Substitutions in a nanobody modelled against a bacterial carrier domain

The target, a bacterial carrier domain-containing protein or one domain of it: MTEQEIRQILLDALENLFEIDVSQVSGSTHLYEDLEIDSIDAIDLIDHIKRQTGHKLQAEDFRAVRTIDDVVAAVLNKAEQV

The starting binder, a 123-residue nanobody: ELQLVESGGGLVQAGGSLTVSCAASGFTFSALVVGWSRQAPGKERELVAMIGIEGNTRYADTVEGRFTISRDNAKNTLYLQMNSLKPEDTAMYYCVAWLPPGPGLPFDFTEYWGQGTQVTVSG

Backbone model:
């Protein structure tokens, strides 16, 4: 799974689950401060990403995540573990 | 420490209704995001419904319009009303609680699980 595929999954989720306009979203965009994702939205987003990427991720893999790039990096790191 | 105990599961006919409950103790219930996750044999866990500290709710597409989540903070109890039940709703239903962090780290949750209550829907 490539970085671009992971990024697209996240952007699609933001648009489809939360109706966020992703045209202004960048890798440095903050999920909480810029997009106002609340605690339920965050839980829902993690659950969605886990289902799209094969359930290898756990909540603790996202503990330090703040931005779009952070989500992508967390998913990519777990997908590359052997 | 936080304990979650589910009850109300059982056998019900398709098209029927059932309410499952979760009693929370050992922590301030009103400070938790709470919800229900289910797992059928041979399937992955599915997050079914959540209710936030402010009372906002979210449902999986598979149950929307049929299930209603609610909470009673005075009784430290979470409910799931399940209507129009289908055989595919058969699963172990787990009460789940999330202790959210402060702002800035929206994904730094502590997650707690109950032992589950079995719901079986027969045709």
């Amino acid at each position: 799974m490539t970085e671009q595929e992971i990024r697209q999954i996240l952007l699609d989720a933001l648009e489809n689950l939360f109706e966020i306009d992703v045209s202004q979203v960048s890798g440095s965009t903050h999920l909480y401060e810029d997009l106002e994702i609340d605690s339920i939205d965050a839980i829902d987003l993690i659950d969605h990403i886990k289902r799209q990427t094969g359930h290898k991720l756990q909540a603790e893999d996202f503990r330090a995540v703040r931005t779009i790039d952070d989500v992508v990096a967390a998913v990519l790191n777990k997908a590359e573990q052997v | 420490e936080l304990q979650l105990v589910e009850s109300g599961g059982g056998l019900v006919q398709a098209g029927g209704s059932l309410t499952v409950s979760c009693a929370a103790s050992g922590f301030t219930f009103s400070a938790l995001v709470v919800g229900w996750s289910r797992q059928a044999p041979g399937k992955e866990r599915e997050l079914v419904a959540m209710i936030g500290i402010e009372g906002n709710t979210r449902y999986a597409d598979t149950v929307e319009g049929r299930f209603t989540i609610s909470r009673d903070n005075a009784k430290n109890t979470l409910y799931l009303q399940m209507n129009s039940l289908k055989p595919e709703d058969t699963a172990m239903y787990y009460c789940v609680a999330w202790l959210p962090p402060g702002p800035g780290l929206p994904f730094d949750f502590t997650e707690y699980w109950g032992q589950g209550t079995q719901v079986t829907v027969s045709g």

The site on the target combines hydrophobic residues (L31, A42, I43, L45, I46, F62, V65) with an acidic group around I40 (D38, D41, D44), the aromatic Y32, and the loop arginines R63 and R66. At the start, the binder's CDR2 faces the acidic group and CDR1 touches target I43, while CDR3 covers most of the rest. Numbering runs sequentially along each chain, without an antibody scheme.

Every structure and every verdict on binding here comes from computation rather than experiment. Each variant makes substitutions in the best binder so far, called the reference.

1. What does R58->K + P106->I + F107->W do to binding? Predicted binding is about unchanged, and the starting design remains the reference. There, CDR2's R58 forms a salt bridge with target D44, while in CDR3, P106 rests on target Y32 and F107 sits among the hydrophobic residues. The variant has no reliable pose, so we cannot tell whether the replacements do the same jobs.

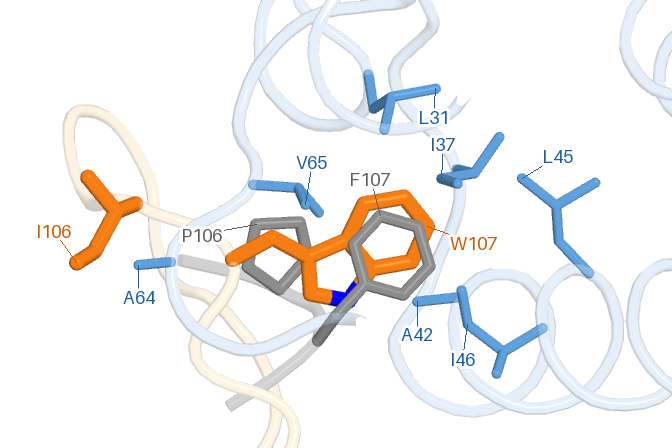
F107->W and P106->I near target L31, I37, I46 and V65, with old side chains gray, new ones orange and target residues blue. Dashes in these pictures mark polar contacts in a single prediction; the text counts only contacts that most of the models share.

2. Would we regret ordering N56->M? Not really; binding is predicted to be about the same, and the reference stays. This CDR2 asparagine hydrogen-bonds to target D38, which a methionine side chain cannot imitate. The bond may therefore matter little, though the variant's pose is uncertain.

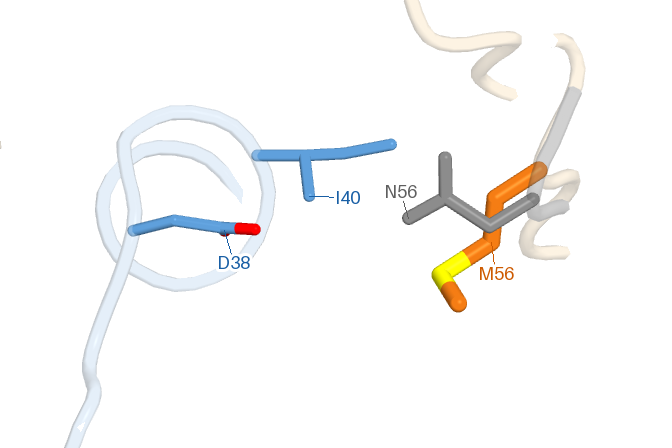
N56->M with target D38 and I40.

3. Is P101->R favourable or unfavourable for binding? Strongly favourable in the prediction, and this becomes the reference. The CDR3 proline has no steady target contact, and the arginine lies near target R63, where like charges should repel. The contacts do not explain the gain. Perhaps removing a proline lets the loop settle differently.

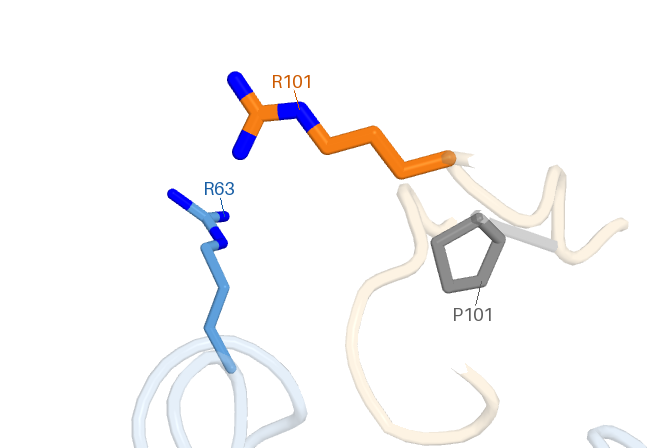
P101->R beside target R63.

4. Would swapping the reference for the P106->I variant improve our binder? No, it is a predicted setback, and proline stays. In the reference it lies against target Y32, I37 and D38. Isoleucine keeps these and adds target S39 and A42, but the binder's neighbouring F107 loses target I37. Proline may shape the loop in a way that extra contact cannot replace.

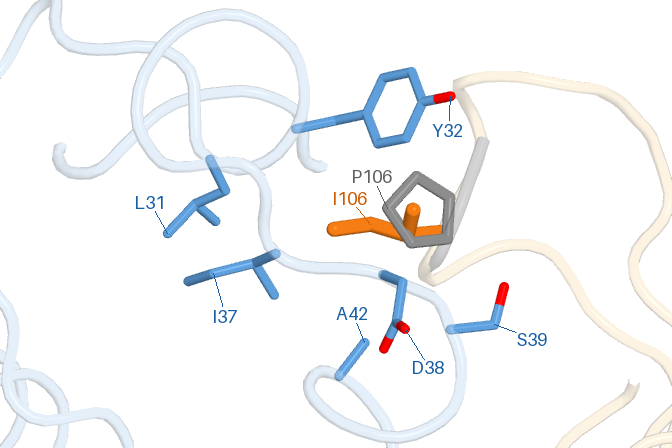
P106->I with target Y32, I37, D38, S39 and A42.

5. How does binding fare with W98->M + G104->V? It is predicted to be greatly impaired, so neither is kept. In the reference's CDR3, W98 presses on target I43 and G104 grazes target Y32. The variant cannot be placed with confidence. Losing the broad aromatic ring or the glycine's flexibility could be responsible.

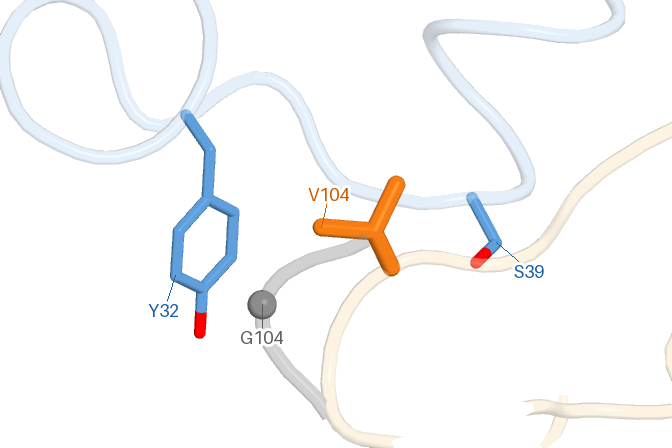
G104->V, laid onto the reference's pose, with target Y32 and S39.

6. Is N56->Y + P106->T + F107->Y an order we would regret? Probably; predicted binding is far worse, and the reference stands. Binder N56 now lies against target I40, P106 against target Y32, I37 and D38, and F107 in the hydrophobic patch. A tyrosine hydroxyl could be costly to bury in that patch, but with three substitutions and no dependable pose, this is conjecture.

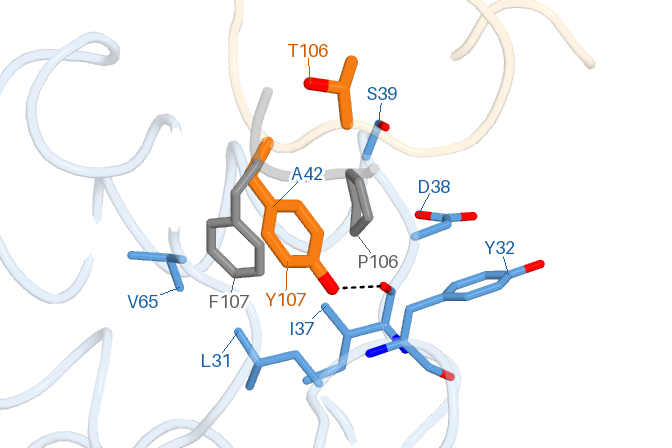
F107->Y and P106->T with target L31, Y32, I37 and V65.

7. Does N56->M + G104->I count as favourable or unfavourable? Unfavourable, by prediction, and both are dropped. Methionine loses the asparagine's contact with target I40. Glycine only brushes target Y32, and isoleucine merely extends that light touch to E33 and R66. Elsewhere the binder gains contacts, including a backbone hydrogen bond from P106 to target S39, but F107 again loses target I37. These mixed changes point to no single cause.

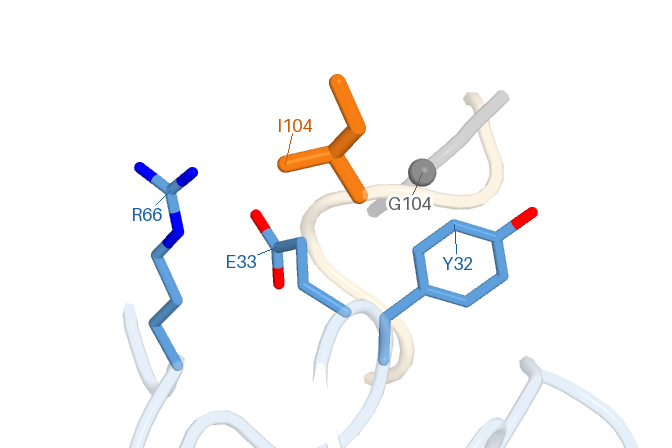
G104->I with target Y32, E33 and R66.

8. Would G104->S + F107->I improve on the reference? No, the computed setback is large, and the reference is retained. Binder G104 scarcely reaches target Y32, whereas F107 contacts target L31, I37, A42, L45, I46, F62 and V65. Isoleucine is hydrophobic too, but may be too short to fill the ring's place. No trustworthy pose emerges, and the serine may share the blame.

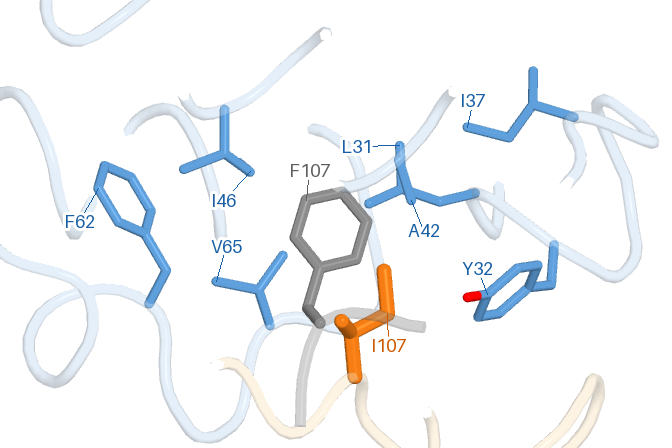
F107->I among target L31, I37, A42, I46, F62 and V65.

9. What happens to binding with L99->D + G104->R + L105->N? Predicted binding improves, and all three CDR3 substitutions enter the reference. Position 99 has no steady target contact before or after. R104 lies against target Y32, which glycine only skims, and N105 turns leucine's faint contact with target R66 into a hydrogen bond. Arginine can lie well against an aromatic ring, and an amide oxygen suits the target's arginine, but no substitution can be credited alone.

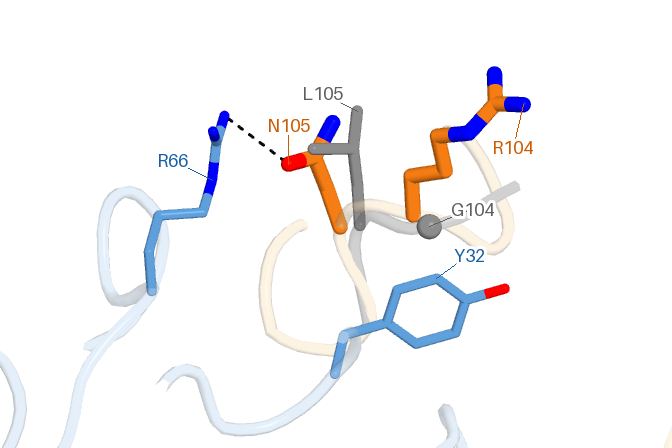
L105->N and G104->R with target Y32 and R66.

10. Would we be sorry to order G102->E + P103->A + P106->I? Probably; modelled binding gets far worse, and none is kept. E102 gains a salt bridge to target R66 where glycine has no steady contact, and position 103 still only grazes target Y32. I106 adds target L31, I37 and A42 but gives up S39, while binder F107 loses target I37, as in variant 4. Removing two prolines may loosen CDR3 more than a salt bridge can repay.

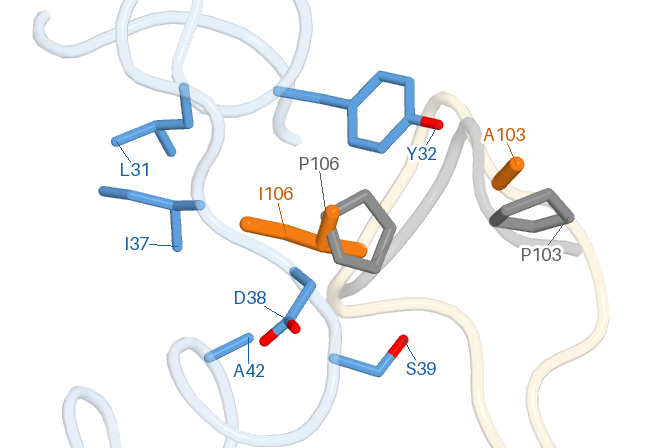
P106->I and P103->A with target L31, Y32, I37 and A42.

11. Is V33->I + T110->S favourable or unfavourable? It is predicted to be favourable, and the pair joins the reference. In CDR1, valine touches target I43, and isoleucine, one carbon larger, also reaches S39 and I40. Binder P106 gains contact with target I37 and a backbone hydrogen bond to target S39. Position 110 in CDR3 has no steady contact either way, so better packing by I33 is the likelier explanation, though it is not tested alone.

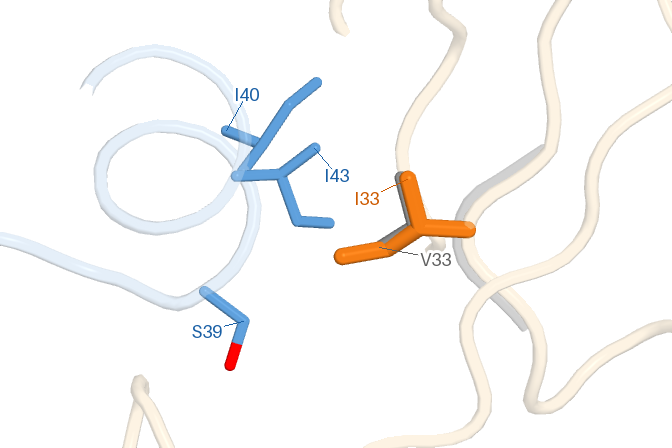
V33->I with target S39, I40 and I43.

12. Would trading the reference for G52->R + R58->I give us a better binder? No, it is a large predicted setback, and both CDR2 substitutions are discarded. Where glycine just brushes target I40, R52 rests on it and forms salt bridges with target D38 and D41. I58 keeps target I40 but forfeits the arginine's bridges to D41 and D44. Other salt bridges appear, yet binder F107 loses target I37 and L45, and F109 loses target I46. The new charge pairs apparently cannot offset these losses.

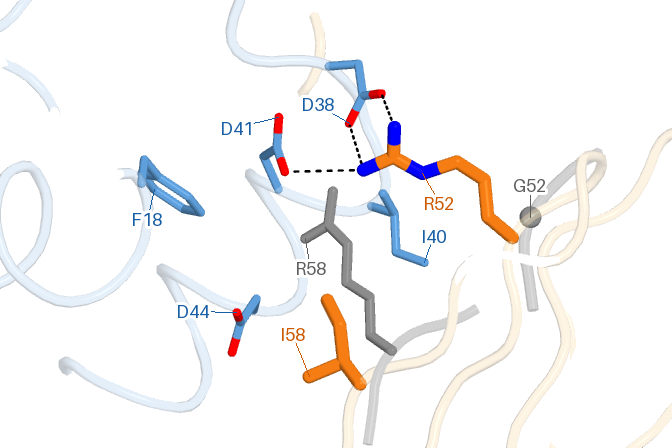
R58->I and G52->R with target D38, I40, D41 and D44.

13. How would you characterise binding after F107->S + F109->L? It is severely impaired in the prediction, so both phenylalanines stay. In the reference, F107 fills the hydrophobic patch and its CDR3 neighbour F109 covers target I43, I46 and A59. A small polar serine would presumably leave much of that patch bare, and leucine offers less surface than a ring. The variant's pose is too uncertain to confirm either idea.

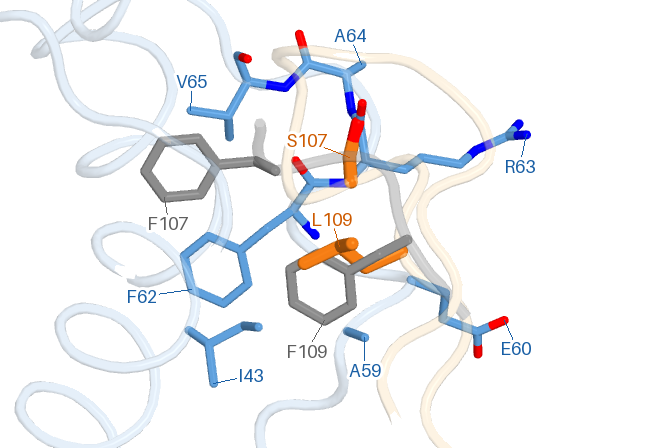
F107->S and F109->L, laid onto the reference's pose, with target I43, A59, F62 and V65.

14. Might we regret ordering W98->I + F109->I? Probably; binding is expected to be much worse, and the reference holds. I98 still touches target I43, but I109 retains only target A59, losing I43 and I46. Binder I33 also loses target I43, M50 loses target D44, and N105 loses its hydrogen bond to target R66. Aromatic size and shape seem to support the wider interface in a way that hydrophobicity alone does not.

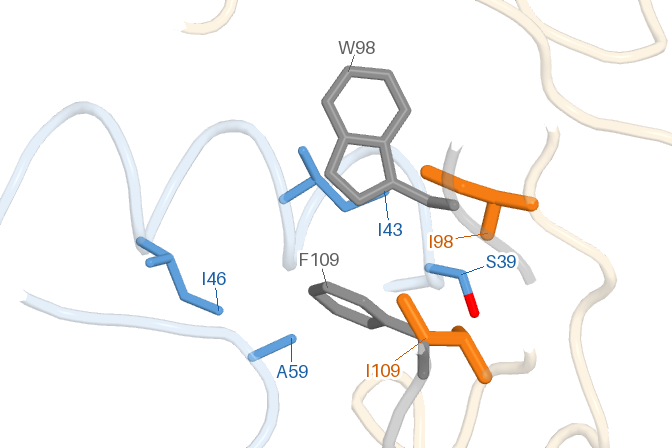
F109->I and W98->I with target S39, I43, I46 and A59.

15. Does I51->F + P106->S work for binding or against it? Heavily against, as modelled, and neither is adopted. Position 51 in CDR2 hardly touches target I40 with either side chain. S106 exchanges proline's packing and its backbone bond to target S39 for hydrogen bonds to target Y32 and R63. The pose shifts: CDR2 gains bonds to target S39, while binder I33, M50 and N105 lose contacts. This fits a shaping role for proline, although F51 may contribute.

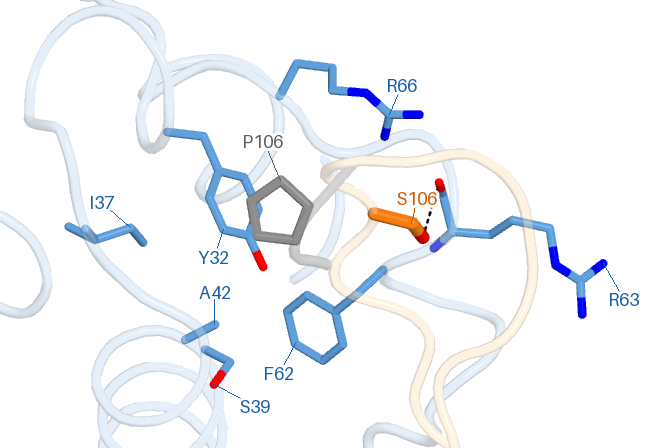
P106->S with target Y32, I37, S39 and R63.

16. Would replacing the reference with M50->L + F107->I be an improvement? No, the prediction is a major setback, and the reference is unchanged. CDR2's flexible M50 lies across target I40, I43 and D44, where branched leucine may fit less well. F107->I again removes the ring from the hydrophobic patch, making it a suspect here as in variant 8, but there is no reliable pose to inspect.

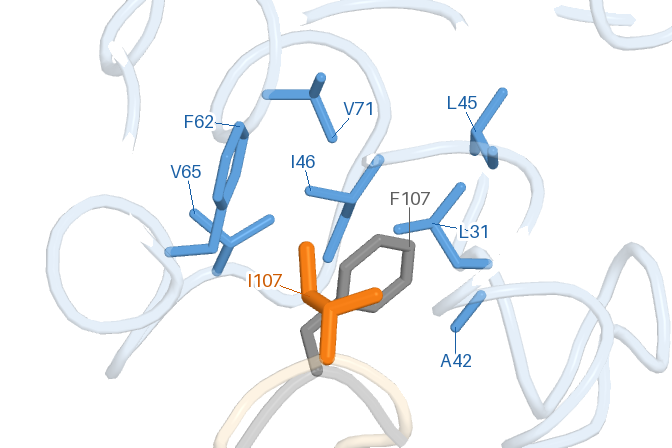
F107->I with target L31, A42, L45, I46, F62 and V65.

The best design overall is variant 11, which carries V33->I + L99->D + P101->R + G104->R + L105->N + T110->S. Its predicted binding is far better than the starting design's, and its interface is modelled with moderate confidence.

Its sequence: ELQLVESGGGLVQAGGSLTVSCAASGFTFSALIVGWSRQAPGKERELVAMIGIEGNTRYADTVEGRFTISRDNAKNTLYLQMNSLKPEDTAMYYCVAWDPRGPRNPFDFSEYWGQGTQVTVSG

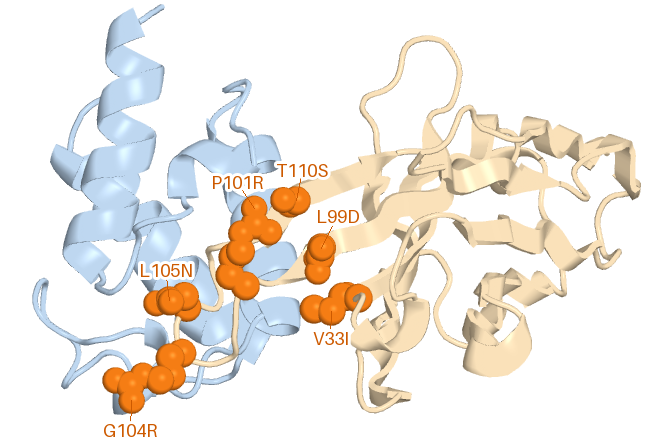
The whole final complex, with the target pale blue, the binder pale orange and side chains that differ from the start as orange spheres.

What, then, does this target want from a binder? The predictions favour an aromatic core in CDR3: F107 in the hydrophobic patch, F109 over target I43, I46 and A59, and W98 on target I43. They favour proline at 106, against target Y32 and I37 to S39. Around that core, they suggest hydrophobic side chains at binder 33 and 50 to cover target I40 and I43, arginine at 58 for target D41 and D44, a long side chain at 104 for target Y32, and a hydrogen-bond acceptor at 105 for target R66. Most of these preferences are inferred from combined substitutions. The one isolated gain, arginine for proline at 101, has no evident explanation in the contacts.

The predictions discourage shrinking the aromatic residues or replacing P106. They also warn against buying new salt bridges or hydrogen bonds at the expense of the existing hydrophobic fit.